# Side-chain swaps in a minibinder against Mucor HPr

The target was the phosphocarrier protein HPr from Mucor.

Target sequence: MLSQEVAITTPNGFKVRPVTKFIKTARSLKSDITLSCNGKTADSKSPSNLMALALTNGDVVTISVNGSDEEKNLKTMVELMKKLGGQ

Starting binder sequence: SPPVLTEEEKFDILIILDGGGDDVNRVYSDEEIDDIIDEAIRFFRRKYGFGPIETLERLLVLLSAFDDDDENTRRLKRRTRRRLRRARRRQ

Predicted complex (target, then binder):
């Protein structure tokens, strides 16, 4: 399992479109991908789990990847989060 | 009572609401808002056999999980509620 912290920089927070793009990419990967924030943990492939985190601009999340291609898949998810924020 | 959505129903709605573009901050026109709702109705009839009322109820449940501080979300909720009220009156 590999993990990395990343800040949520999406201007309107983690609403419908950023959430959708994150889930879509997570579902394309074979690894288990979880987000943790404020003591809550979510399966990134589950709409219900991810939406329940209610992530907003400025939240720092830990992305954890367990299973296949951990380093590559962690990089993919971290880069996606940064791109959704306009970086 | 509000319907309970499956994870796949939630994902399908999210995909439809997303519309496929890369600009996550774009504000939809009023016509695009109606087109999104119409696509949800067509998709849920095809995949699940749902009528318009069942689909609009599910769309509203999904949208209600998000705060109204996003303009697209606020406008979609308002339009979905109005269309749901109209559909129920015809019943």

All structures and binding effects described here were predicted by computation, not measured in a laboratory.

## K10M + F11Y + I15E

In the binder's first helix, Lys10 lay against HPr Pro47 and hydrogen-bonded to HPr Ser48. Phe11 rested on HPr Ile23, Lys24 and Arg27, and Ile15 on HPr Thr20.

The mutant was predicted to leave binding about the same, so the starting design remained the template. Met10 touched HPr Pro47 and Ser48 without the hydrogen bond, and Tyr11 reached HPr Pro47 but left Lys24. Glu15 traded its Thr20 contact for a salt bridge to HPr Lys24. Gains and losses may have cancelled.

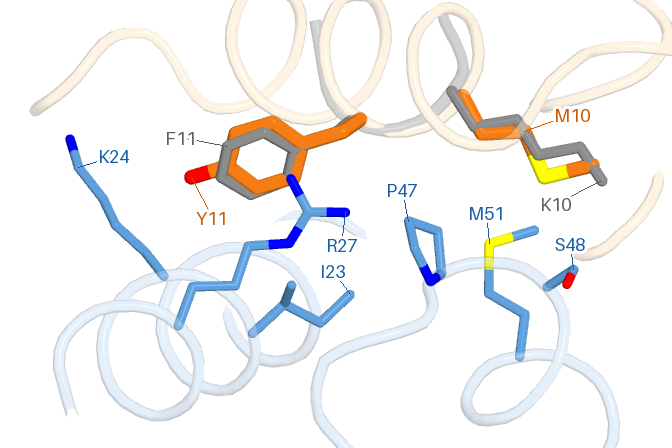
K10M and F11Y, with old side chains in gray, new ones in orange, and HPr residues including Ile23, Lys24, Arg27, Pro47 and Ser48 in blue. Only one of the repeated predictions is pictured each time, with dashes for its possible hydrogen bonds; the discussion ignores those that don't recur across predictions.

## D23Q + A65Y + D69N

Binder loop residue Asp23 made a backbone hydrogen bond with HPr Arg17. Ala65, in helix 3, grazed HPr Met51, and loop residue Asp69 paired with HPr Lys15.

Predicted binding hardly moved, and the template stayed. Gln23 kept the backbone bond, Tyr65 settled against HPr Met51, and neutral Asn69 let go of HPr Lys15. That salt bridge was either dispensable or offset by the added packing.

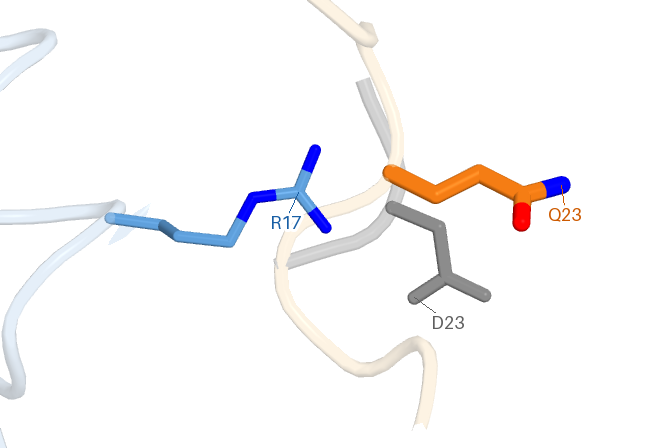
D23Q beside HPr Arg17.

## K10M + F11Y + L76R

Lys10, over HPr Pro47 and Ser48, and Phe11, over HPr Ile23, Lys24 and Arg27, were swapped again. They were joined by helix 4 residue Leu76, which had no lasting target contact.

This combination was predicted to improve binding and became the template. Met10 lay across HPr Pro47 and Ser48. Tyr11 added HPr Pro47 while keeping all of phenylalanine's partners, and Arg76 formed no stable contact. Broader packing may have helped, but the first mutant shared K10M and F11Y, so keeping Ile15 or adding Arg76 apparently mattered too.

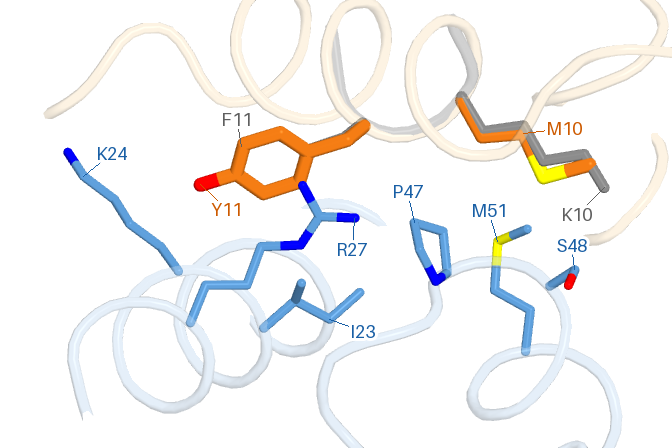
K10M and F11Y among HPr Ile23, Lys24, Arg27, Pro47, Ser48 and Met51.

## L17I + F66T

Leu17, in binder helix 1, touched HPr Val16. Loop residue Phe66 spread over HPr Lys15, Val16 and Met51.

The pair was predicted to impair binding and was dropped. Ile17 still met HPr Val16, but Thr66 retained only that same residue, and binder Asp69 lost its salt bridge. A small polar side chain probably could not cover the greasy surface that the ring had, although L17I may have contributed.

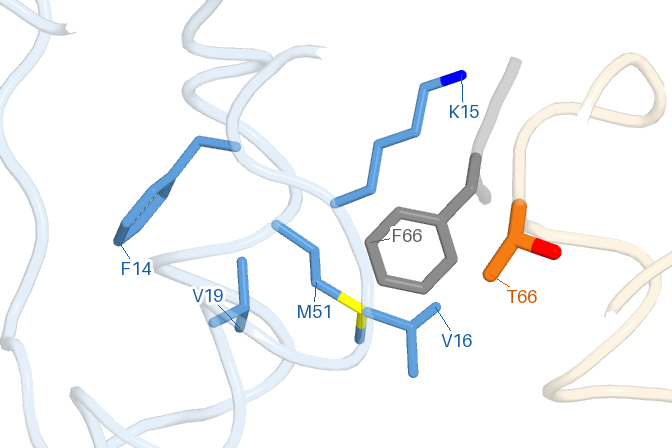
F66T near HPr Lys15, Val16 and Met51.

## E7D + I15V + Y28M

Glu7, early in binder helix 1, hydrogen-bonded to HPr Ser46 and Ser48, including the latter's backbone. Ile15 touched HPr Thr20, while loop residue Tyr28 leaned on HPr Arg17 and hydrogen-bonded to it.

These swaps were predicted to impair binding severely, and none was kept. Asp7 preserved the serine bonds, but Val15 only skimmed HPr Thr20 and Lys24, and Met28 disengaged. Binder Asp18 also lost its salt bridge to HPr Lys21. The shorter side chains at 7 and 15 may have shifted the helix.

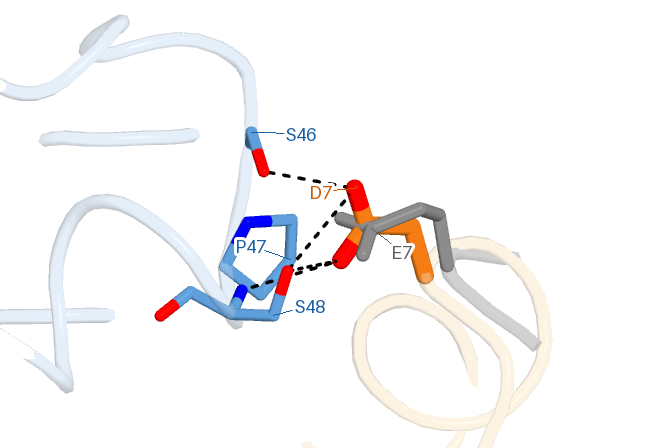
E7D beside HPr Ser46, Pro47 and Ser48.

## E7N + G21D + V24A

Glu7 held HPr Ser46 and Ser48. In the loop after binder helix 1, Gly21 made backbone hydrogen bonds with HPr Arg17 and Lys21, and Val24 nestled against HPr Arg17, Pro18 and Lys21.

Binding was predicted to be much weaker, leaving the template unchanged. Asn7 still bonded to the serines, but Asp21 lost its hold and Ala24 merely brushed HPr Arg17. Although aspartate suited the nearby positive charges, the loop may have needed glycine's backbone freedom and valine's bulk.

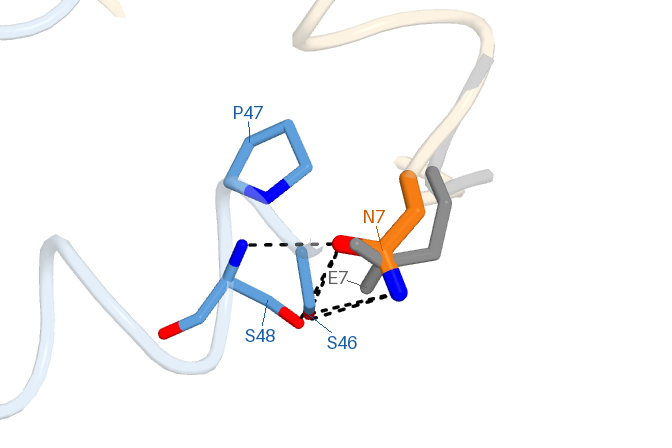
E7N next to HPr Ser46, Pro47 and Ser48.

## G51S + L59I

Neither binder Gly51, in a loop, nor Leu59, in helix 3, touched the target consistently.

The mutant was predicted to improve binding and took over as the template. Both new residues stayed off the target. Elsewhere, binder Leu14 gained contact with HPr Val16, Val24 with HPr Leu84, and Ala65 with HPr Met51, while Asp67 lost its salt bridge to HPr Lys15. Direct contacts from the swaps did not explain the gain; a small adjustment of the binder's fold might.

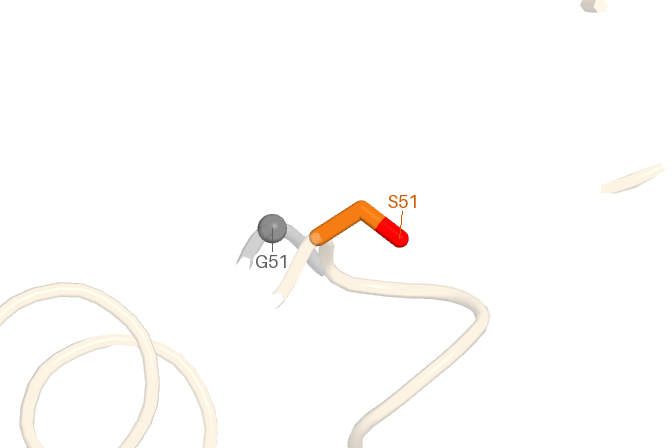
G51S, with no HPr residue close enough to draw.

## Y11H + D69E

Binder Tyr11 spanned HPr Ile23, Lys24, Arg27 and Pro47, and Asp69 formed a salt bridge with HPr Lys15.

A large loss of binding was predicted, and the mutant was set aside. His11 touched only HPr Arg27, and Glu69 made no stable contact. Since losing the Asp69 bridge had been tolerated earlier, the smaller, more polar ring at 11 was the likelier cause.

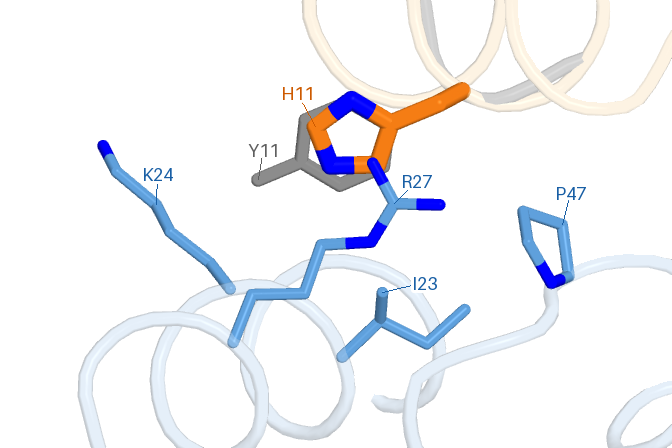
Y11H facing HPr Ile23, Lys24, Arg27 and Pro47.

## L14D + N25T

Leu14, midway along binder helix 1, sat on HPr Val16, Thr20 and Pro47, with a backbone hydrogen bond to Thr20. Loop residue Asn25 touched HPr Pro11.

The swaps were predicted to impair binding drastically and were discarded. The mutant could not be placed reliably on the target, so its contacts were unknown. Burying a carboxylate in leucine's largely nonpolar site would be costly and seemed the likeliest reason.

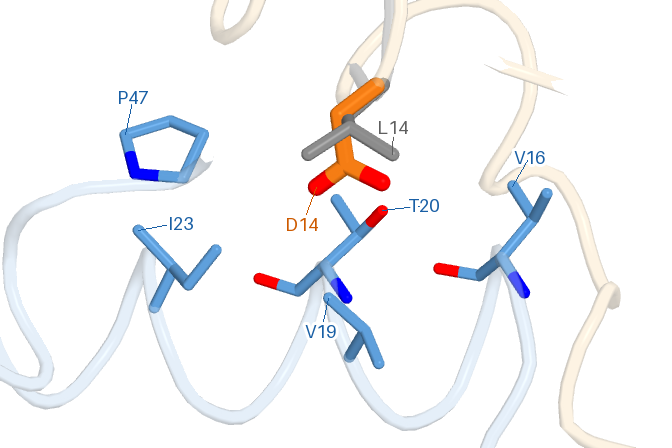
L14D laid onto the template's pose, near HPr Val16, Val19, Thr20, Ile23 and Pro47.

## L14M + V24I

Binder Leu14 covered HPr Val16, Thr20 and Pro47, while Val24 contacted HPr Arg17, Pro18, Lys21 and Leu84.

The mutant was predicted to impair binding sharply, so the template stood. Met14 reached HPr Val19 and Ile23 but gave up Val16 and the backbone bond to Thr20. Ile24 lost HPr Arg17 and Pro18. Both swaps stayed hydrophobic, suggesting that shape mattered at one or both sites.

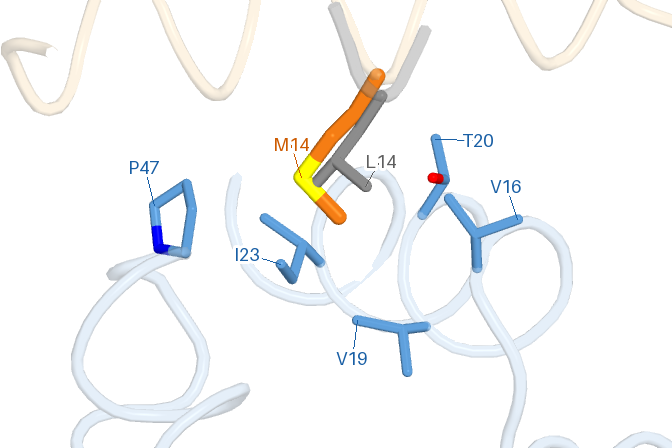
L14M among HPr Val16, Val19, Thr20, Ile23 and Pro47.

## E7Q + L14D + Y28M

In the template, Glu7 bonded to HPr Ser46 and Ser48, Leu14 filled the space by HPr Val16, Thr20 and Pro47, and Tyr28 held HPr Arg17.

Predicted binding fell steeply, and the swaps were not adopted. Again no trustworthy bound arrangement emerged. Both such mutants contained Asp14, strengthening the case against that charge, though it was never tested alone.

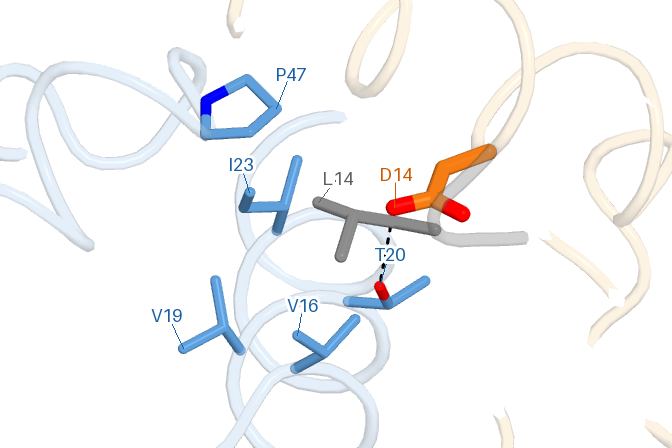
L14D with HPr Val16, Val19, Thr20, Ile23 and Pro47.

## L63F + A65V + D70H

In binder helix 3, Leu63 grazed HPr Val16 and Ala65 touched HPr Met51. Loop residue Asp70 lay against HPr Lys15.

Together the swaps were predicted to impair binding greatly, and the template was retained. Phe63 pressed on HPr Val16 and Val65 kept HPr Met51, while His70 came away. Binder Leu14 lost HPr Val16 and its backbone bond to Thr20, so the added bulk may have displaced helix 1.

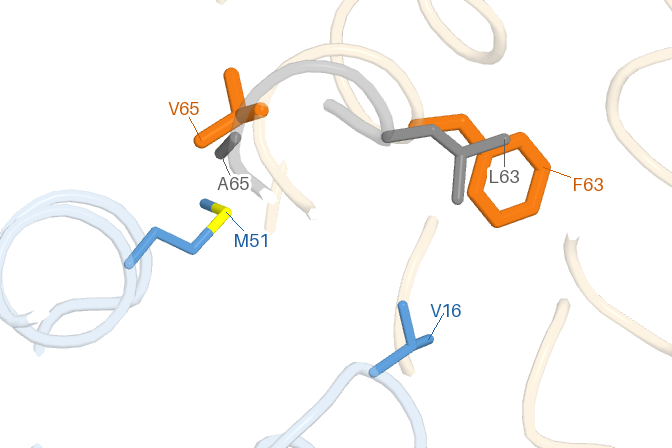
L63F and A65V beside HPr Val16 and Met51.

## L17V + D70L

Binder Leu17 rested on HPr Val16, and Asp70 on HPr Lys15.

This mutant was predicted to bind far less well and was not carried forward. Leu70 touched HPr Asn12 and Lys15, but Val17 apparently fell short of HPr Val16. Binder Leu14 also left Val16, and Tyr11 left HPr Pro47. The new loop contact seemed a poor trade for packing along helix 1.

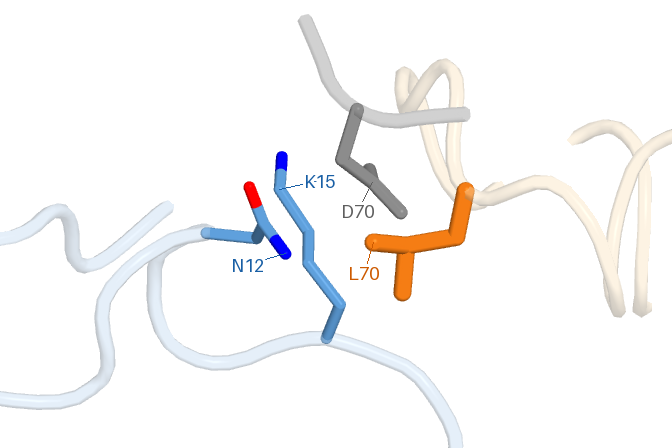
D70L near HPr Asn12 and Lys15.

## G21A + L62G

Binder Gly21 made backbone bonds with HPr Arg17 and Lys21, and Leu62, in helix 3, lay on HPr Met51.

The prediction was a major impairment of binding, so neither swap was kept. Ala21 retained the bond to HPr Lys21 but only leaned on Arg17, and Gly62 lost HPr Met51. Glycine removed a hydrophobic contact and may have loosened the helix, while alanine may have strained the loop.

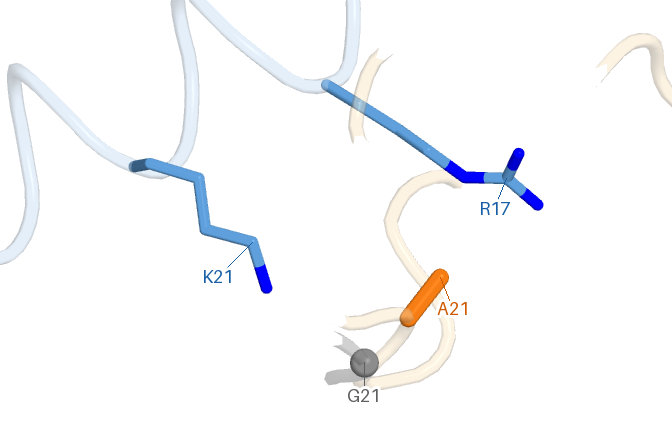
G21A beside HPr Arg17 and Lys21.

## Y28L + D67P + R90N

Binder Tyr28 held HPr Arg17, and loop residue Asp67 made a backbone hydrogen bond with HPr Lys15. Arg90, in helix 4, had no regular target partner.

Binding was predicted to be essentially unchanged, and the template stayed. Leu28 and Asn90 made no lasting contacts. Pro67 lay against HPr Lys15, which gained a salt bridge from binder Asp70. Tyr28 thus appeared replaceable, at least in this combination.

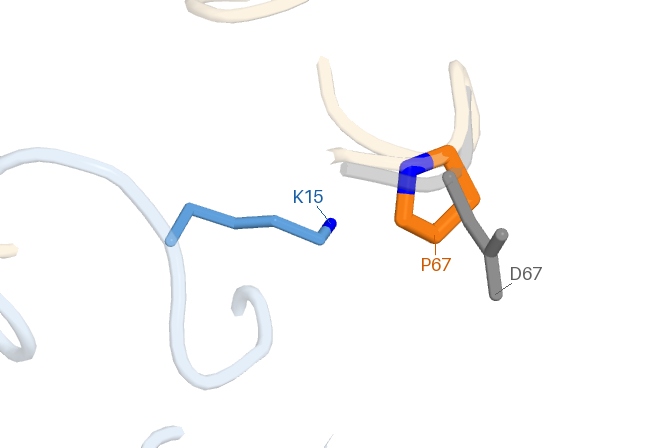
D67P next to HPr Lys15.

## D18Q + V24A + R76V

Asp18, in binder helix 1, formed salt bridges with HPr Arg17 and Lys21 and touched HPr Thr20. Val24 sat among HPr Arg17, Pro18, Lys21 and Leu84, while Arg76 skimmed HPr Val16 and Arg17.

The mutant was predicted to impair binding and was dropped. Gln18 kept HPr Thr20 and a backbone bond with Arg17 but lost the salt bridges. Ala24 scarcely reached the target, and Val76 made no stable contact. Lost charge pairing and lost packing probably both counted.

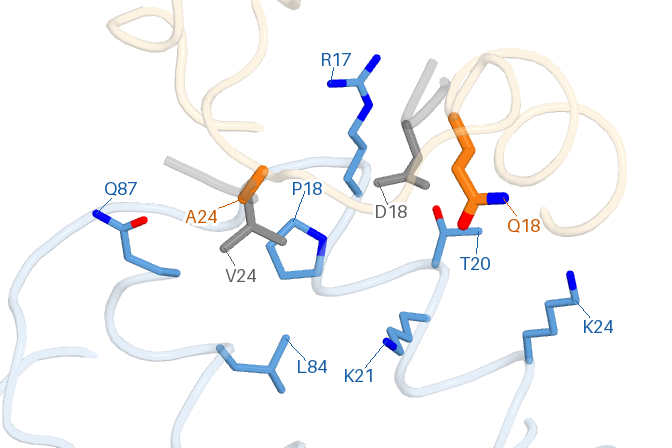
D18Q and V24A near HPr Arg17, Pro18, Thr20, Lys21 and Leu84.

## The final design and what HPr favored

The best design carried K10M + F11Y + G51S + L59I + L76R. It was predicted to bind far better than the start, with a confidently modelled interface.

Final binder sequence: SPPVLTEEEMYDILIILDGGGDDVNRVYSDEEIDDIIDEAIRFFRRKYGFSPIETLERILVLLSAFDDDDENTRRRKRRTRRRLRRARRRQ

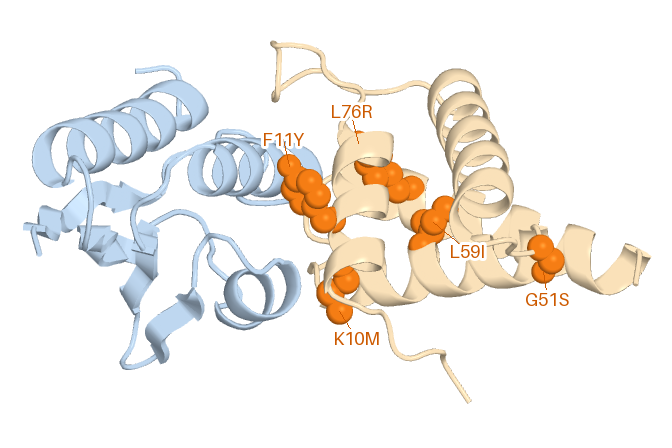
The final complex, with HPr in pale blue, the binder in pale orange, and side chains that differ from the start as orange spheres.

Because swaps came in groups, each positional preference was an inference. The predictions favored a nonpolar face on binder helix 1: methionine at 10 over HPr Pro47, a large aromatic at 11 along HPr Ile23, Lys24 and Arg27, and Leu14, Ile15 and Leu17 around HPr Val16 and Thr20. Binder Leu62 and Phe66 extended that cover to HPr Met51.

Around this core, the predictions favored Glu7 for HPr Ser46 and Ser48, and an acid at 18 for HPr Arg17 and Lys21, backed by Gly21 and Val24 in the adjoining loop. Binder Tyr28 and the individual acids facing HPr Lys15 looked more negotiable. The changes to avoid were a charge at 14, side chains at 21, added bulk at 63, and smaller residues at 11, 17, 24, 62 or 66.